The target is translation initiation factor 6 from Thermoproteota, possibly a single domain of it.

Target sequence: MNIEKINYKGNPNIGVFMFSNDKITLVPKDTDDKILNIVAKVLGSRVLRITLGGMNIVGIFVAGNNKGLLLSPLVREDEYRLIKSSFDGNVAIVKTRFTAVGNVILVNDRAAYVHPDAFDELKNYVKEYLEVEIVEKGTIAEIPTVGSAAYVNNIGGIVHPEASDREIEYLSNLFGVKMDVGTVNFGIGFIRSGLVGNNRGLLVGDRTTGPEIMRISKIFG

Starting minibinder: MKIEDMNAVLFFFNKYQGFEPDDSIEEVKKKMLKVVEEAMEKAKEENNKVMYKLLEMVKEDLEK

Predicted complex (target, then binder):
């Protein structure tokens, strides 16, 4: 699996700004052509320049897998229509108090793991629009924002370094992939803030070190 | 506030920041702006330049 380092306007927290699955990659409207070309090459899906809620922090306002995308309640109608016309799959704007939907849902094509306080609001959206077999709730290392504390696809998953062996085993069984702990951007445990990926490739923030990349490479092959 | 907590605070605890079910989008954005500005002051106090720049970009977007 290809792993490359990038930044967004000098910032290594690329997962705040970008989202990807195997069919589409969402990037800020002001993403320059050089970064867009790297994103397209590594992730191999259609790249769409967009704002969500009029904002460039796109990655946190989306949760999804290859079947569907769940969008923040802050998303505008024209933004929704642009995504709907660009992505071959389910798209829904979620009615929830948790505006940063990408931070509260950890999901691959098999399963979802949802913030405990958001679970009742989101479980039907997740099951219907993301078409997963299993939807469960919980924390990772006592962090309820599980979508920020880990990244998972259909190949593997990387989890906040404070996660216990029991949590890692539980998540591995839930998602049906190998899970292990790691960091991004020189020691950050909020994995999703520094990682944008799909089943073809991974982008990491440019403060991510060689040892961190080695760990990620071992997990995702 | 640690750098990891600032990332989490930025967008994870909407309920924690007093978001209500019937808030308008404008009201939610005003609450987000308040959280962002508070986090910027903490990033400045901690000399966390990377987080400060991230939050500054978010603030600019919220003010559009």
């Amino acid at each position: 699996m290809n792993i490359e380092k990038i930044n967004y306007k000098g910032n290594p927290n690329i997962g705040v700004f970008m989202f990807s699955n195997d069919k589409i990659t969402l990037v800020p409207k002001d993403t320059d052509d050089k970064i867009l070309n790297i994103v397209a090459k590594v992730l191999g899906s259609r790249v769409l320049r967009i704002t969500l809620g009029g904002m460039n922090i796109v990655g946190i306002f989306v949760a999804g897998n290859n079947k569907g995308l769940l969008l923040s309640p802050l998303v505008r109608e024209d933004e929704y229509r642009l995504i709907k016309s660009s992505f071959d799959g389910n798209v829904a704007i979620v009615k929830t108090r948790f505006t940063a939907v990408g931070n509260v849902i950890l999901v691959n094509d098999r399963a979802a793991y949802v913030h405990p306080d958001a679970f009742d609001e989101l479980k039907n959206y997740v099951k219907e629009y993301l078409e997963v077999e299993i939807v469960e709730k919980g924390t990772i290392a006592e962090i309820p924002t599980v979508g920020s504390a880990a990244y998972v696809n259909n190949i593997g998953g990387i989890v906040h370094p404070e996660a216990s062996d029991r949590e890692i085993e539980y998540l591995s069984n839930l998602f049906g992939v190998k899970m292990d702990v790691g960091t991004v951007n020189f020691g950050i445990g909020f994995i999703r803030s520094g990682l944008v990926g799909n089943n073809r490739g991974l982008l990491v923030g440019d403060r991510t070190t060689g040892p961190e990349i080695m760990r990620i490479s071992k997990i995702f092959g | 506030m640690k750098i990891e907590d600032m990332n989490a605070v930025l967008f994870f605890f909407n309920k924690y920041q007093g978001f209500e079910p019937d808030d308008s989008i404008e009201e939610v954005k005003k609450k987000m702006l308040k959280v962002v500005e508070e986090a910027m002051e903490k990033a400045k106090e901690e000399n966390n330049k990377v987080m400060y720049k991230l939050l500054e970009m978010v603030k600019e977007d919220l003010e559009k």

All structures and changes in binding described here come from computational prediction, not from experiment.

The first step makes the substitution N7Q at a binder loop residue that grazes the target's I188 and S193. The variant ranks worse, and the starting design remains the running best. No reliable pose emerges, and such slight contacts do not explain why a longer amide should cost anything.

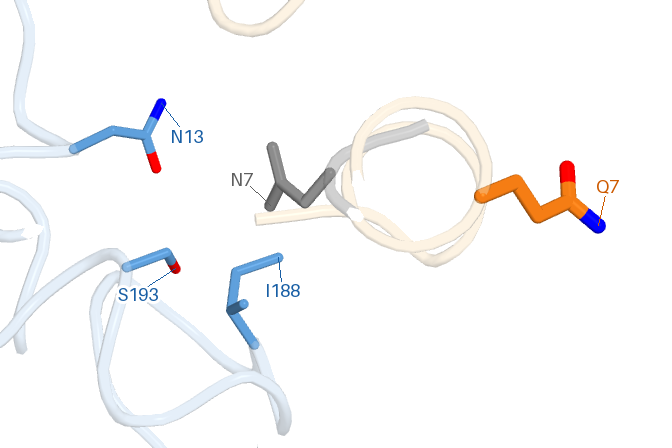
N7Q overlaid on the earlier pose near target N13, I188 and S193, with the old side chain gray, the new one orange and target residues blue. Only one of the repeated predictions is pictured each time, with dashes for its possible hydrogen bonds; the text counts only contacts that most of the models share.

Step 2, V9Q, changes a helix 1 residue that has no steady contact with the target. It is favored by the calculation and becomes the running best. The glutamine makes no lasting contact either, but the pose shifts and binder L54 gains packing against target V16. The benefit is probably indirect, arising from how the binder sits.

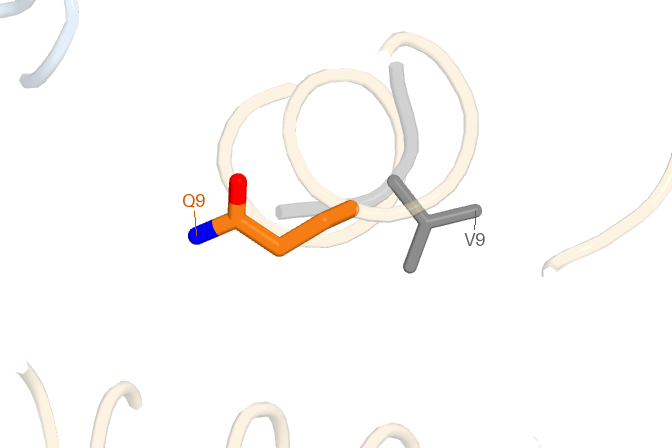
V9Q, with no target residue near enough to draw.

Step 3 combines M6K+L10R+K29E+L54A. Binder M6 and L10 are clear of the target, K29 hydrogen-bonds to the backbone of target G53, and L54 lies against target N13, V16 and F17. The combination ranks far worse and cannot be placed with confidence. Alanine removes most of a nonpolar anchor and glutamate cannot donate the lysine's hydrogen bond, so either could contribute.

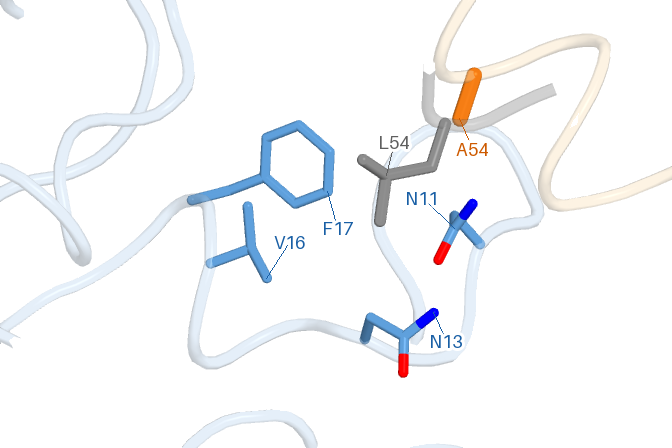
L54A overlaid on the earlier pose, beside target N11, N13, V16 and F17.

Step 4 is M1I+I25L+V50I+D61L. Binder M1 is free and I25 brushes target L74. V50 rests on target P12, with a backbone hydrogen bond to N11, while D61 contacts target M55 and hydrogen-bonds to the backbone of N56. The variant comes out far behind in the prediction, with no dependable pose. The least conservative change, D61L, removes a polar group and is a plausible but unproven cause.

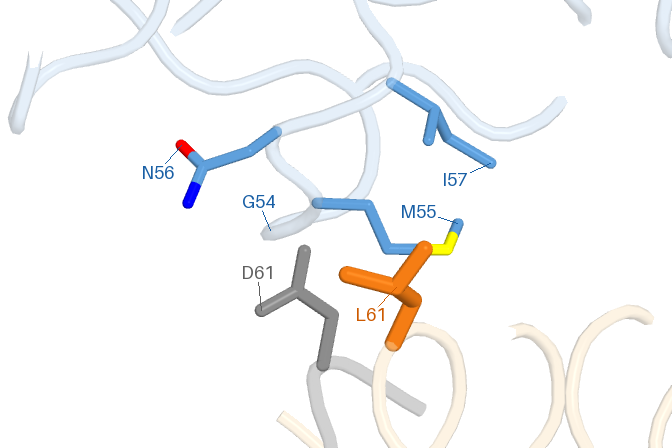
D61L beside target G54, M55, N56 and I57.

In step 5, L10E+N14R+F19R, binder L10 starts without a partner, N14 just reaches target T145, and F19 lies on target R97 and T99. The calculation disfavors the set. The new E10 meets target F190 and R14 meets I143, while R19 keeps the old packing and pairs its backbone with that of target R97. Binder F13 and Q17 also gain contacts, at target T145 and T99. However, R19 sits near the like charge of R97, and binder K29 and M32 lose hold of target G53 and M55, which may outweigh the gains.

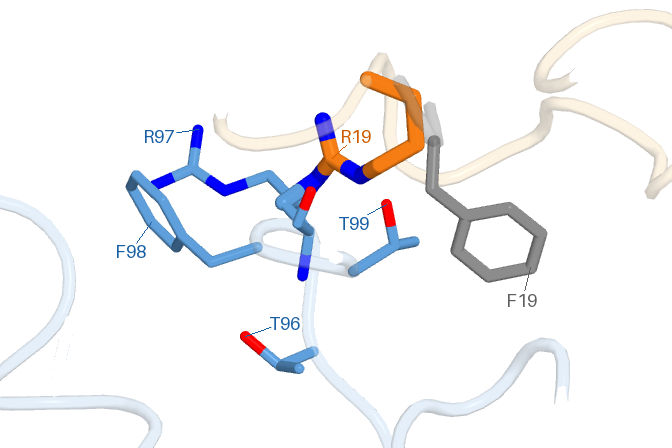
F19R beside target T96, R97, F98 and T99.

Step 6 tests F19R alone, again replacing the ring that rests on target R97 and T99. This design is predicted to bind more weakly. Arginine touches the same residues, but the pose moves and binder M32 leaves target L74. In this background, arginine seems to add nothing that offsets the displacement.

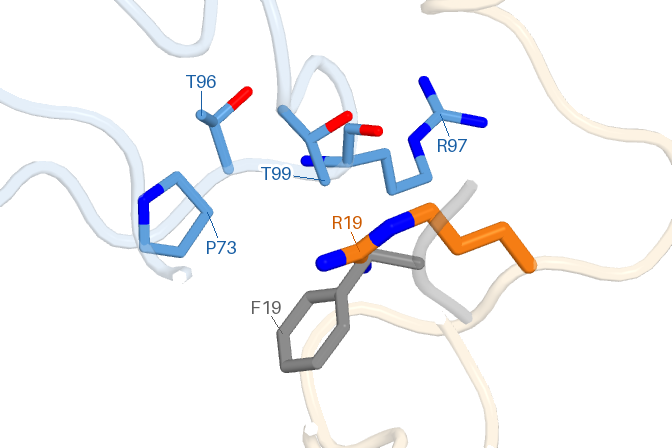
F19R beside target P73, T96, R97 and T99.

Step 7 pairs D5Q+D61I. Binder D5 has no regular partner, whereas D61 touches target M55 and bonds to the N56 backbone. The pair is strongly disfavored, and its placement is uncertain. As in step 4, a nonpolar side chain replaces the aspartate, which suggests that its hydrogen bond matters.

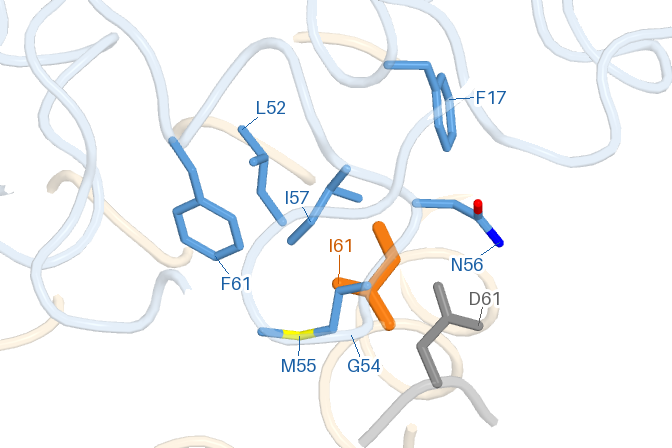
D61I overlaid on the earlier pose, with target residues including F17, M55, N56 and I57.

Step 8 applies N14R+Y16T+F19R. Binder N14 skims target T145, Y16 has no stable contact, and F19 covers target R97 and T99. The result ranks far worse. With no trustworthy pose, the contacts cannot show why.

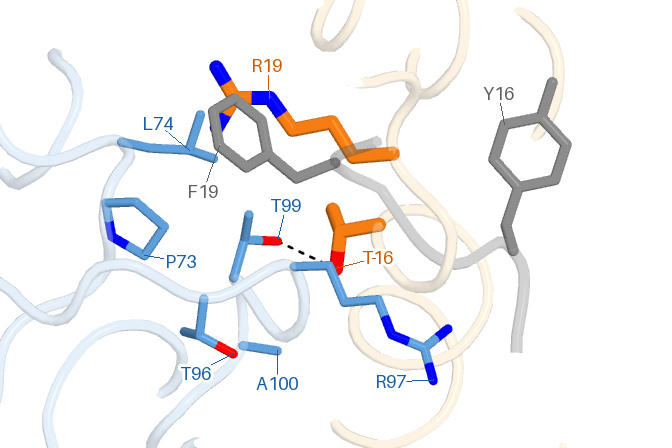
F19R and Y16T near target P73, L74, R97, T99 and A100.

Step 9, N7V+L54M, alters binder N7, now out of contact, and L54, which sits on target N13, V16 and F17. The variant comes out behind in the prediction. In a shifted pose, V7 grazes target S193 and M54 trades target V16 for N11. Binder A8 reaches target F190 and the F11 backbone bonds to target N103, but M32 loses target L74. Flexible methionine may seat helix 3 less well than leucine, although its effect cannot be separated from that of N7V.

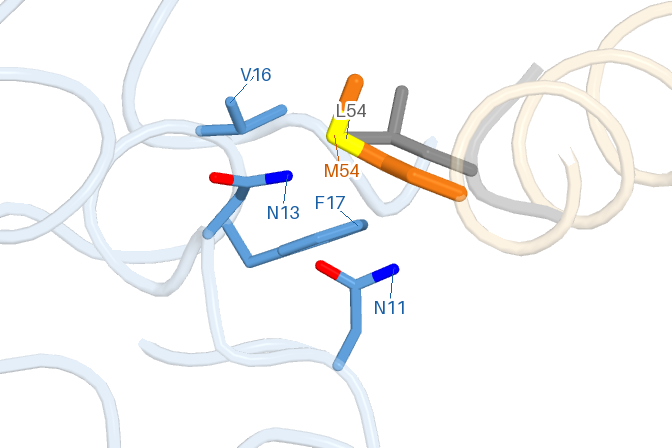
L54M beside target N11, N13, V16 and F17.

Step 10 introduces M1Q+F19L+D61M. Binder M1 touches nothing, F19 contacts target R97 and T99, and D61 holds target M55 and N56. The design is predicted to bind much more weakly, and no clear pose is found. This again fits a need for a polar side chain at binder position 61, though F19L may share responsibility.

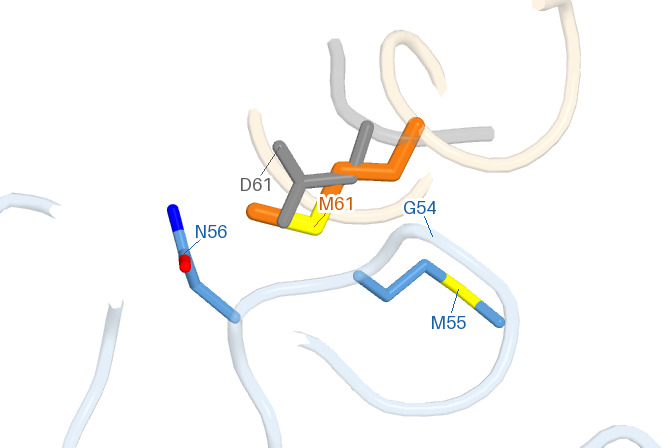
D61M beside target G54, M55 and N56.

Step 11 is L10E+F11I+F19R. Neither L10 nor F11 in the binder's helix 1 engages the target steadily, and F19 lies against target R97 and T99. The variant ranks better and is carried forward. E10 packs against target F190, I11 stays out of contact, and R19 adds a backbone-to-backbone hydrogen bond with target R97 to its packing. Binder N14 gains a hydrogen bond to target T145, while K29 loses its bond to G53. Since F19R was disfavored alone and with L10E+N14R, its value appears to depend on the surrounding sequence.

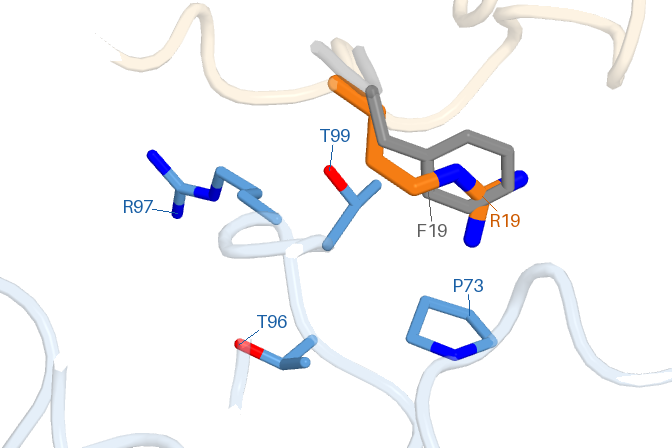
F19R with target P73, T96, R97 and T99 around it.

Step 12 makes N7T+N14R+Y16T+Q17G. In the new running best, binder N7 is free, N14 bonds to target T145, Y16 contacts target I60 and A100, and Q17 lightly touches target R97 and T99. The design is predicted to bind more tightly, and all four substitutions are kept. T7 remains free, and R14 lies on target I143 and F190. T16 packs against target F98 and V104 and pairs its backbone with T99 and A100, while the G17 backbone also bonds to T99.

Nearby, the backbones of binder F13 and K15 bond to target S148 and N103, although F13 loses its packing on S148 and M32 loses target L74. Smaller residues at 16 and 17 may let the loop approach closely enough for backbone pairing. Context again seems to matter, because N14R and Y16T were both present in step 8.

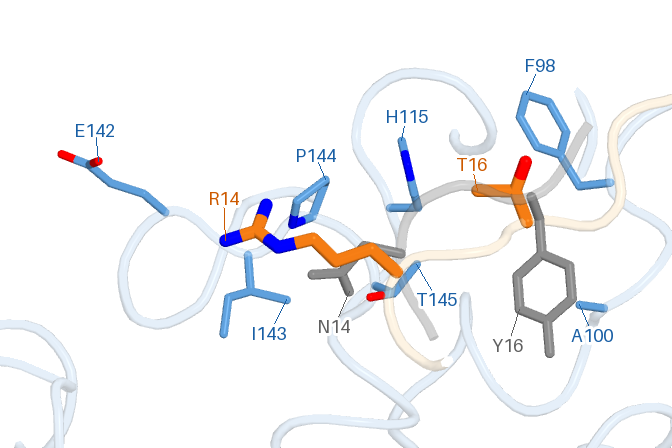
Y16T and N14R near target F98, A100, I143, P144 and T145.

Step 13, E20D+E38K, changes a loop residue and a helix 2 residue of the binder, neither in steady contact with the target. The ranking is essentially unchanged, so the running best stays. Both new side chains remain off the interface, consistent with the small effect, although binder R14 slips off target F190.

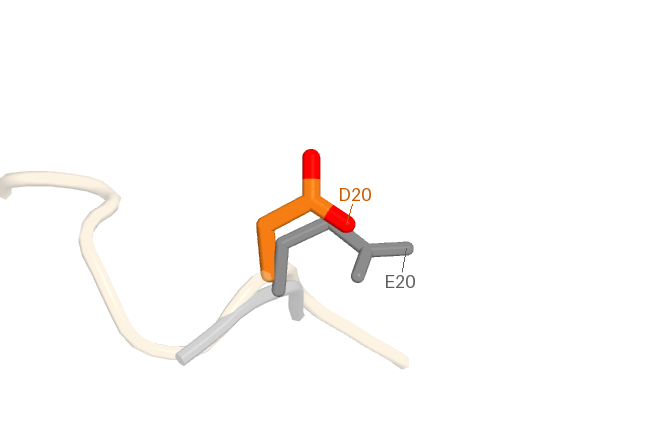
E20D, with no target residue within drawing distance.

Step 14 combines E38K+N48D, where binder N48 is a loop residue that likewise lacks a target partner. The pair comes out ahead in the prediction and is retained. Neither new residue engages the target. Binder F13 exchanges its backbone bond to target S148 for packing, G17 gains backbone pairing with target T99, and R14 leaves target I143 and F190. Comparison with step 13 points toward N48D, but it is never tested alone, and the contacts offer no direct explanation.

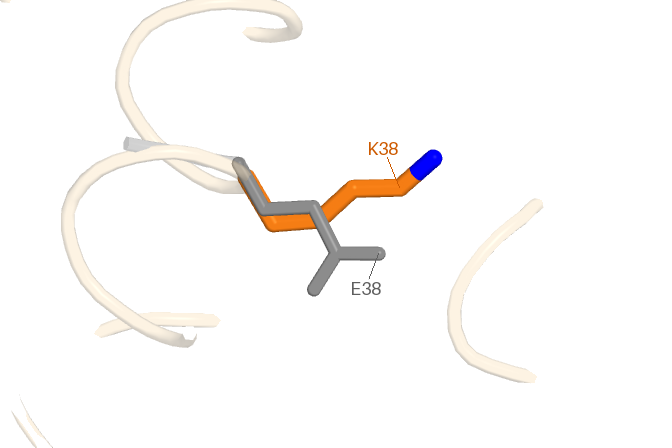
E38K, with no target residue close enough to show.

Step 15 is F13S+G18W+M57S+K64V. Binder F13 now nestles among target V16, S148, F190 and S193, with a backbone bond to T145, and M57 spans target Y8, K9, N11 and F17. G18 and K64 only brush target R97 and N56, respectively. The calculation strongly disfavors the variant. S13 keeps only target F190, S57 scarcely reaches target F17, and V64 loses contact. Binder K29 and D61 also lose hydrogen bonds, to target G53 and N56. W18 packs against target R97 and F98, and binder F12, R14 and R19 gain contacts, but these apparently cannot make up for shrinking two large nonpolar side chains.

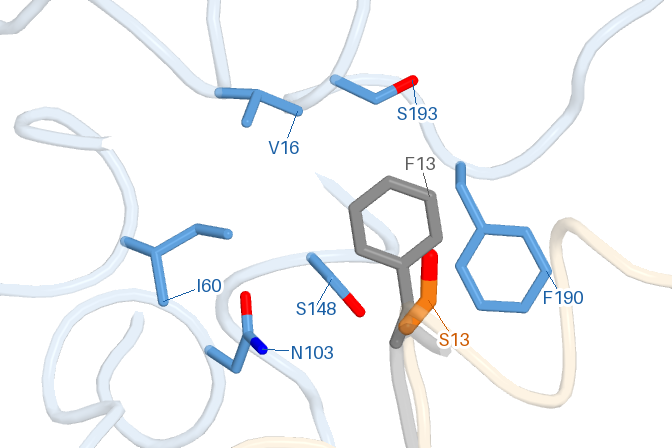
F13S among target V16, I60, N103, S148, F190 and S193.

Step 16 applies Q9E+F13L+G18M+M32A. Binder Q9 by now rests on target I188 and F190, F13 occupies the site around target V16 and S148, G18 skims target R97, and M32 contacts target F61. The set ranks far worse and yields no convincing pose. Reduced nonpolar bulk at 13 and 32, or a new charge against a hydrophobic patch at 9, could each be responsible.

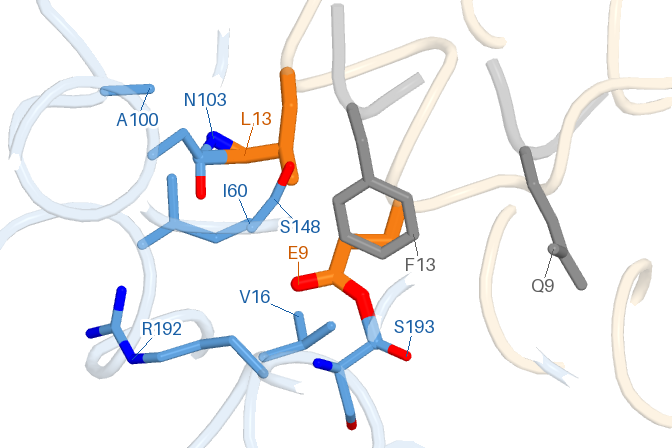
F13L and Q9E near target V16, I60, S148, R192 and S193.

Step 17, F13K+K64Y, replaces the same well-packed phenylalanine and the binder's terminal lysine, which just touches target N56. The variant falls far behind in the prediction, with no reliable placement. Lysine puts a charge where an aromatic ring was packed. Together with the serine and leucine variants, this suggests a preference for phenylalanine, although each came with other substitutions.

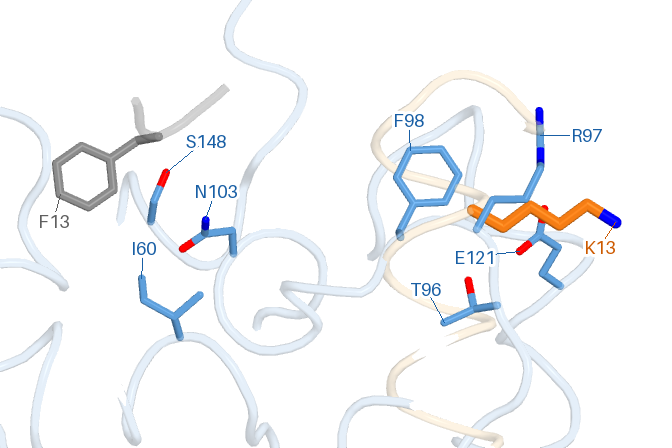
F13K overlaid on the earlier pose, with target residues including I60, F98, N103 and S148.

The best design overall is that of step 14, carrying N7T+V9Q+L10E+F11I+N14R+Y16T+Q17G+F19R+E38K+N48D. It ranks far better than the start, and its interface is predicted with confidence.

Final sequence: MKIEDMTAQEIFFRKTGGREPDDSIEEVKKKMLKVVEKAMEKAKEENDKVMYKLLEMVKEDLEK

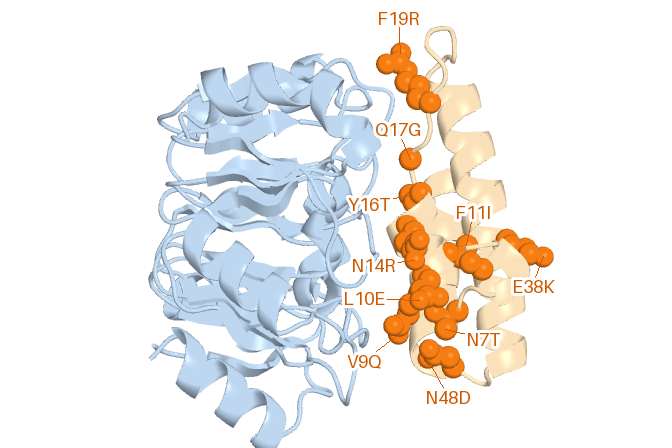
The final complex, with the target pale blue, the binder pale orange and side chains that differ from the start as orange spheres.

For this target, the predictions favor an aromatic F13 in the binder's helix 1, set among target V16, S148, F190 and S193, with Q9 and E10 lying against target F190. In the following loop, they favor small residues at 16 and 17 as part of a combination that pairs the backbone with target R97 and T99. Arginine at 19 is favored only in a suitable background.

On helix 2, the modelled interface uses nonpolar I25 and V28 against target L74 and M32 against target F61, with K29 bonding to the target G53 backbone. Helix 3 places V50 on target P12, L54 and M57 around target F17, and V58 and L62 on target I57 and M55. Binder D61 supplies a polar partner for target N56.

The predictions argue against replacing F13, shrinking M32, L54 or M57, or making position 61 nonpolar, although all of these were tested only alongside other substitutions.